An aspartate in a loop of the bacterial ribosome hibernation promoting factor was the most distinctive residue of the target site, meeting the hydrogen-bonding backbone of a 64-residue minibinder.

Target sequence: MNIEITARHFDLTPELKEHVEKEVAGLTRYFENIIYSEVILDVEKYRQTAEVKARVYKEVITGKADSDDMYASIEMAIDKVKSQLKKYKEKLKERRPEEITETVERATKPETDVDAVDM

Starting binder sequence: SPPTPEERRHLRRIMKSLYGLTPAEADVAIEAGFVGVEPDGSMRLPEGNKDEMLALIAEWRARQ

All structures and effects on binding described here were computed by a structure prediction model, and none was measured in a laboratory.

That aspartate, target D11, formed hydrogen bonds with the backbone of binder P46, G48, N49 and K50, while its own backbone bonded to binder Y19. Nearby, binder L18 and L45 covered a hydrophobic patch made of target F10, V43 and M70. The binder's first helix also set H10 against target Y46 and paired R13 with target D68. Below, target residues are always marked as such, and all others belong to the binder.

The first variant combined E to D at position 7 with L to Q at position 18 and was predicted to bind far worse than the starting design. In the first helix, E7 had only grazed target Y46, whereas L18 had rested on target F10 and M70. The variant could not be placed reliably on the target. A polar amide would suit that hydrophobic patch poorly, although the two mutations were not separated.

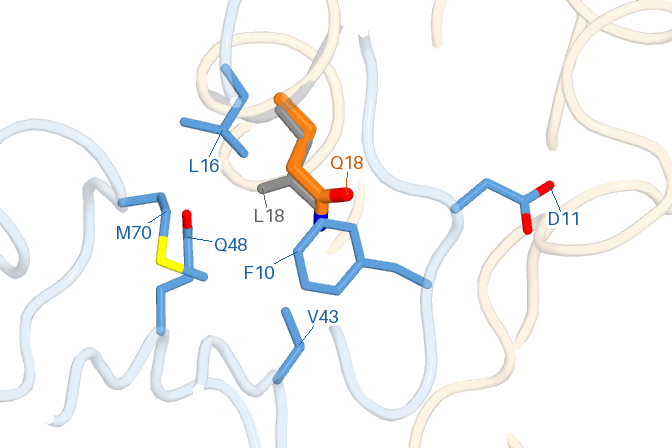
L to Q at position 18, overlaid on the earlier pose, with the old side chain gray, the new one orange and target residues including F10 and M70 blue. In every panel, a dashed line is a polar contact in that particular model; the text counts only contacts that most of the models share.

With I to N at position 14 alone, predicted affinity fell sharply. This first-helix isoleucine had lain against target Q48, and no dependable binding pose emerged with asparagine. Lost nonpolar surface and asparagine's low helix propensity were both plausible causes.

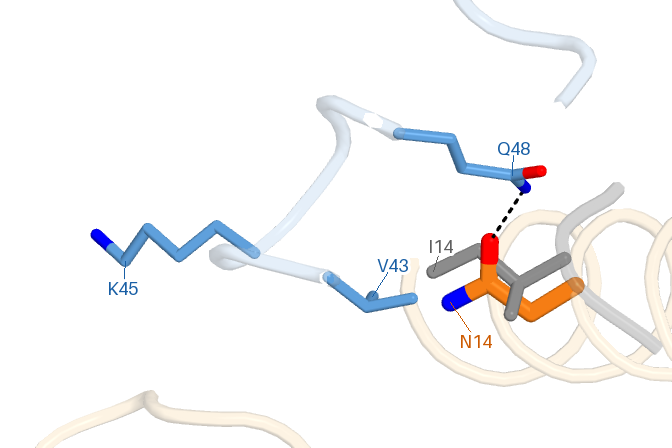
I to N at position 14, with target V43, K45 and Q48.

K to S at position 50 was predicted to improve binding. At the start of the third helix, lysine had contacted target D11, L12 and T13. Serine gave up the latter contacts but stayed against target D11, keeping the backbone hydrogen bond and adding one from its hydroxyl. A short donor apparently suited the aspartate better than a long, flexible cation. This variant became the working design.

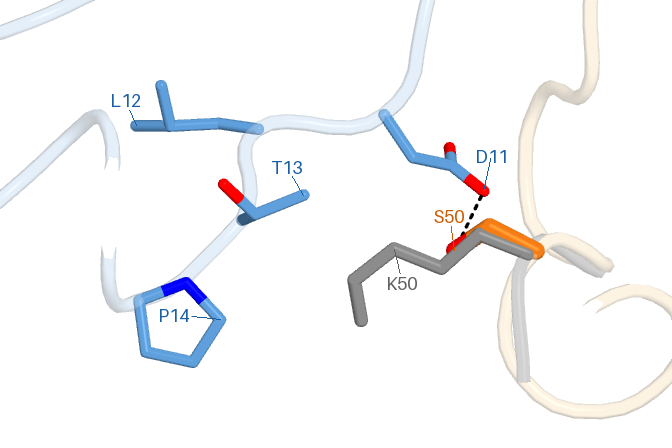
K to S at position 50, with target D11, L12, T13 and P14.

Predicted affinity rose with S to E at position 42, which was also kept. Serine, in the second strand, had made no lasting contact, while glutamate reached target K45 and lay against it. Its greater length and opposite charge probably favored the lysine, though no salt bridge was seen.

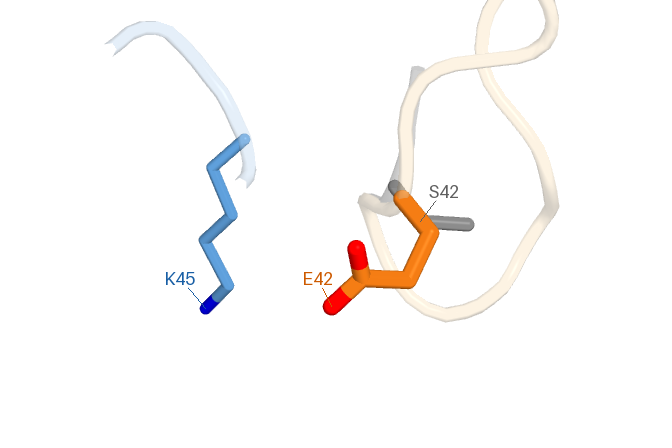
S to E at position 42, beside target K45.

A variant carrying I to N at position 14 and S to A at position 50 was expected to be a much weaker binder than the working design. I14 had lightly touched target V43, K45 and Q48, and asparagine instead hydrogen-bonded to target Q48. Alanine retained the backbone bond to target D11 but lacked serine's hydroxyl bond. Either change could have contributed.

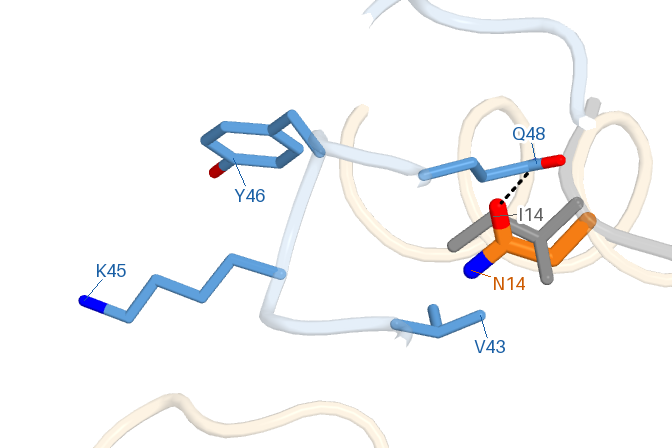
I to N at position 14, with target V43, K45, Y46 and Q48.

R to Y at position 12 was predicted to be neutral and was not retained. Neither side chain at this first-helix position engaged the target steadily. Neighboring R13 lost its salt bridge to target D68, at no evident net cost.

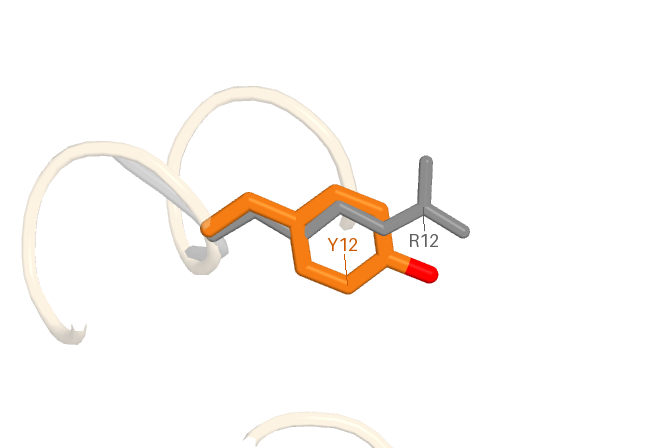
R to Y at position 12, with no target residue near enough to draw.

Made alone on the working design, I to N at position 14 was predicted to be strongly deleterious. Asparagine replaced isoleucine's light contacts with hydrogen bonds to target Q48 and the backbone of target K45. These bonds apparently could not compensate for the isoleucine, which may have supported the helix or filled a space where an amide was costly to bury.

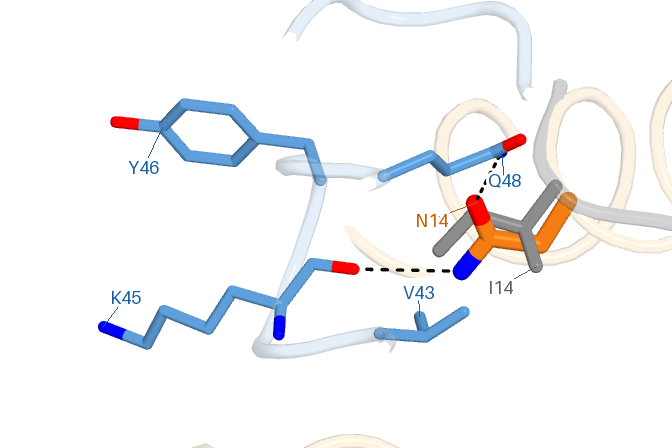
I to N at position 14, shown among target V43, K45, Y46 and Q48.

M to Y at position 43 was predicted to impair binding severely. This second-strand methionine had lain across target K45 and Y46, of which tyrosine kept only the lysine. E7 gained a salt bridge and G41 a backbone hydrogen bond to target K45, but H10 and R13 lost their packing against target Y46 and D68, respectively, and S17 lost its bond to target Q48. The rigid ring seemed to have shifted the first helix relative to the target.

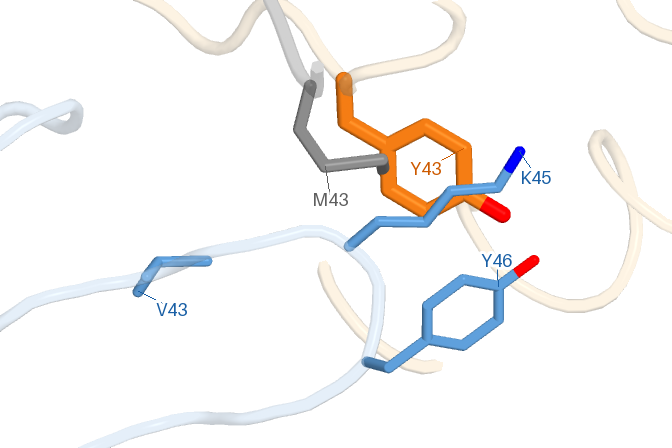
M to Y at position 43, with target V43, K45 and Y46.

Pairing M to I at position 43 with N to E at position 49 made predicted affinity fall steeply. The contacts did not explain this: isoleucine still met target K45 and Y46, and the loop backbone at position 49 still bonded to target D11. Altered side-chain shape or added negative charge near the aspartate might have been responsible.

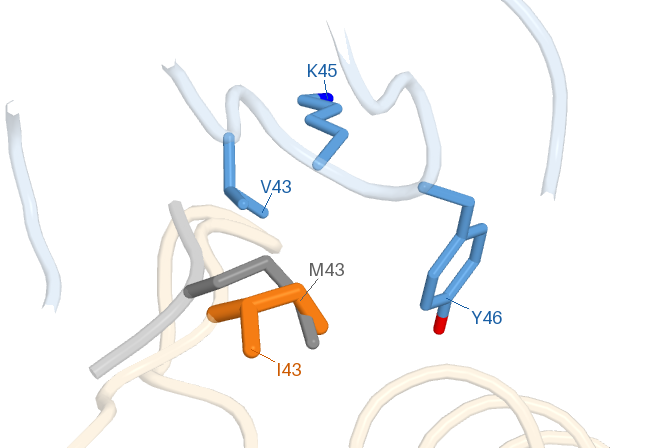
M to I at position 43, with target V43, K45 and Y46.

The variant with E to Q at position 7 and L to R at position 18 was predicted to bind far worse. It had no reliable pose in which to read new contacts. As in the first variant, a marginal contact with target Y46 was altered together with the leucine covering target F10 and M70. Placing a charge on that patch was the likelier problem, though this was not isolated.

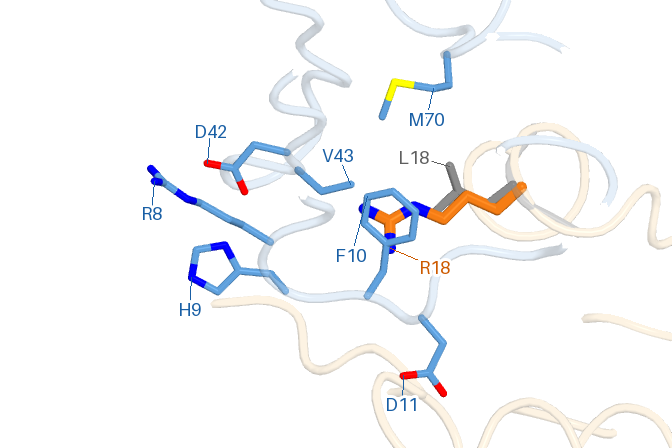
L to R at position 18, overlaid on the earlier pose, with target residues including F10, V43 and M70.

R to A at position 13, together with N to W at position 49, was predicted to be highly deleterious. Arginine had leaned on target D68 and formed a salt bridge with it, whereas alanine merely brushed target Q48. Tryptophan preserved the backbone bond to target D11. The cost could have come from trimming the arginine, from crowding the loop, or both.

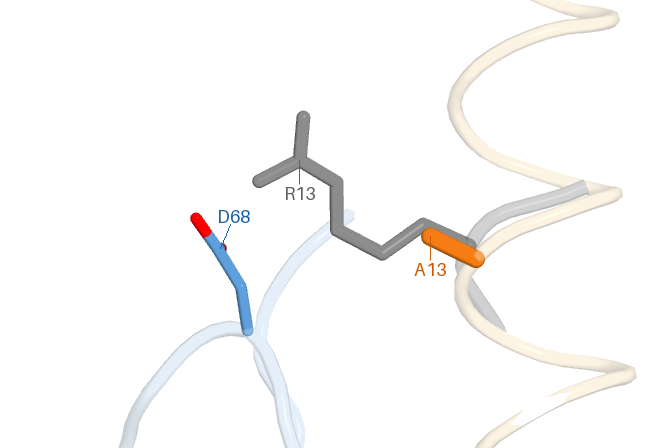
R to A at position 13, beside target D68.

S to L at position 17 was expected to give a far weaker binder. From the first helix, serine had hydrogen-bonded to target Q48, target D69 and the backbone of target M70. With leucine, the arrangement of the complex became uncertain. A larger side chain without a hydroxyl probably could neither fit this polar niche nor satisfy its partners.

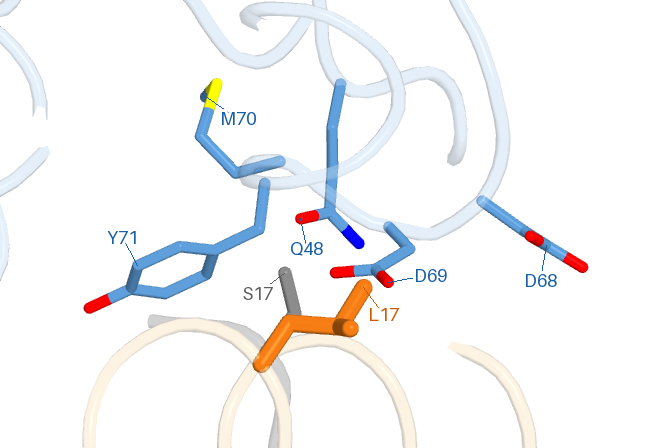
S to L at position 17, overlaid on the earlier pose, with target residues including Q48, D69 and M70.

Predicted affinity fell markedly after E to D at position 47. The loop glutamate had rested against target H9, while the shorter aspartate lost that contact and sat close to target D11. Repulsion between the carboxylates offered a likely reason why so conservative a mutation mattered.

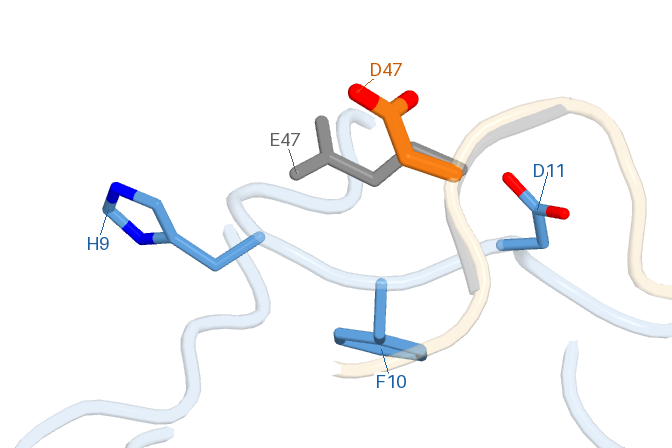
E to D at position 47, with target H9, F10 and D11.

E to R at position 7 and L to I at position 45 were jointly predicted to impair binding greatly. Arginine skimmed target Y46 as glutamate had, and isoleucine kept the loop's contacts with target F10 and V43. I14, L18 and M43 even gained packing against target V43, so the contacts left this outcome unexplained.

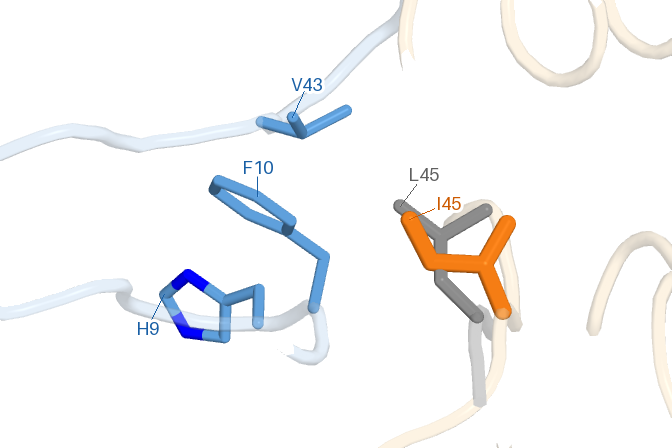
L to I at position 45, with target H9, F10 and V43.

Combining R to Y at position 12 with L to F at position 54 was predicted to be beneficial, and both mutations entered the working design. Position 12 still had no stable contact, and R13 lost its packing against target D68. In the third helix, phenylalanine just reached target T13, which leucine had not steadily touched. Since the tyrosine alone had been neutral, F54 probably supplied the gain, perhaps partly through packing within the binder.

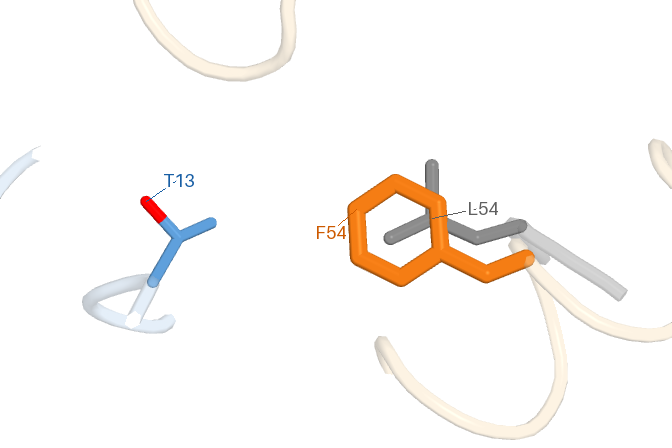
L to F at position 54, beside target T13.

A variant with P to H at position 46 and F to M at position 54 was predicted to bind much worse. The backbone-to-backbone hydrogen bond between P46 and target D11 dwindled to a faint contact, and methionine did not stay on target T13. E42 and M43 also lost contacts with target K45, although R13, L18 and E47 gained others. Proline may have held the loop in shape, but its role was not tested separately.

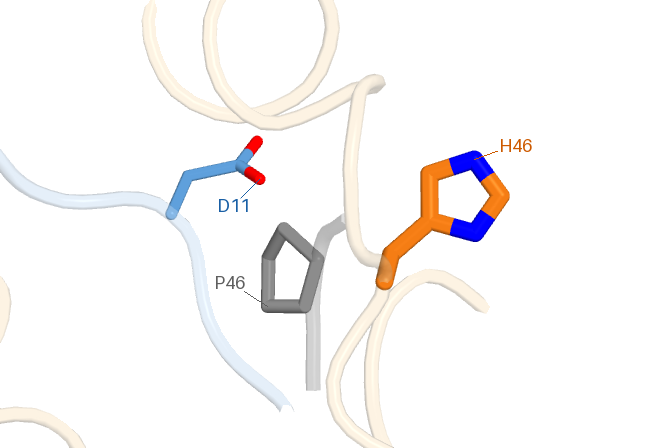
P to H at position 46, beside target D11.

Predicted affinity fell when D to E at position 40 accompanied F to Y at position 54. Either acid at loop position 40 made only glancing contact with target K45, as did either ring with target T13, and R13 regained packing against target D68. Nothing in these contacts accounted for the decline.

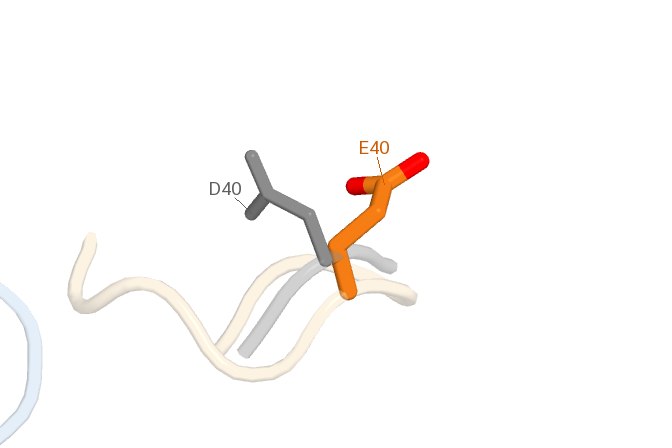
D to E at position 40, with no target residue near enough to draw.

The best design overall carried R to Y at position 12, S to E at position 42, K to S at position 50 and L to F at position 54. It was predicted to bind far better than the starting design, with a confidently modelled interface.

Final binder sequence: SPPTPEERRHLYRIMKSLYGLTPAEADVAIEAGFVGVEPDGEMRLPEGNSDEMFALIAEWRARQ

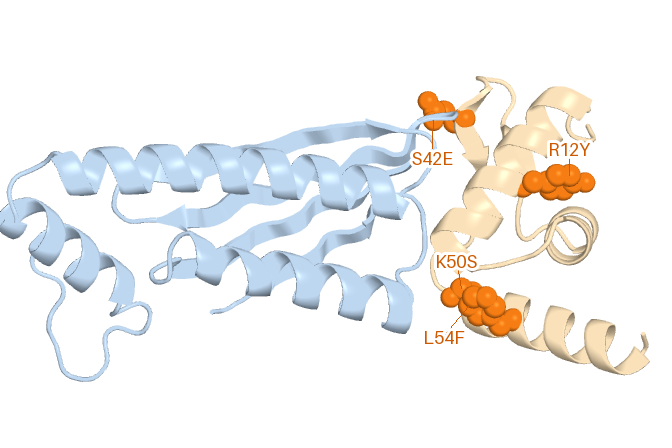
The final complex, with the target pale blue, the binder pale orange and side chains that differ from the start as orange spheres.

The predictions favored a binder that surrounded target D11 with backbone hydrogen bonds from P46 and positions 48 to 50, supplemented by a small hydroxyl side chain at position 50 and by Y19. The favored designs kept leucines at positions 18 and 45 over the patch around target F10, a small polar serine at position 17 and a nonpolar isoleucine at position 14. Glutamate at position 42 and flexible methionine at position 43 suited the loop bearing target K45 and Y46, while H10, R13 and E47 met target Y46, D68 and H9, respectively. At the edge of the interface, phenylalanine appeared preferable at position 54.

The predictions most clearly disfavored asparagine at position 14, even when it added hydrogen bonds, along with hydrophobic bulk at position 17, tyrosine at position 43 and a shortened acid at position 47 near target D11. Polar or charged residues at position 18 and the replacements tried for R13, L45, P46 and N49 also looked best avoided, although that evidence came only from paired mutations.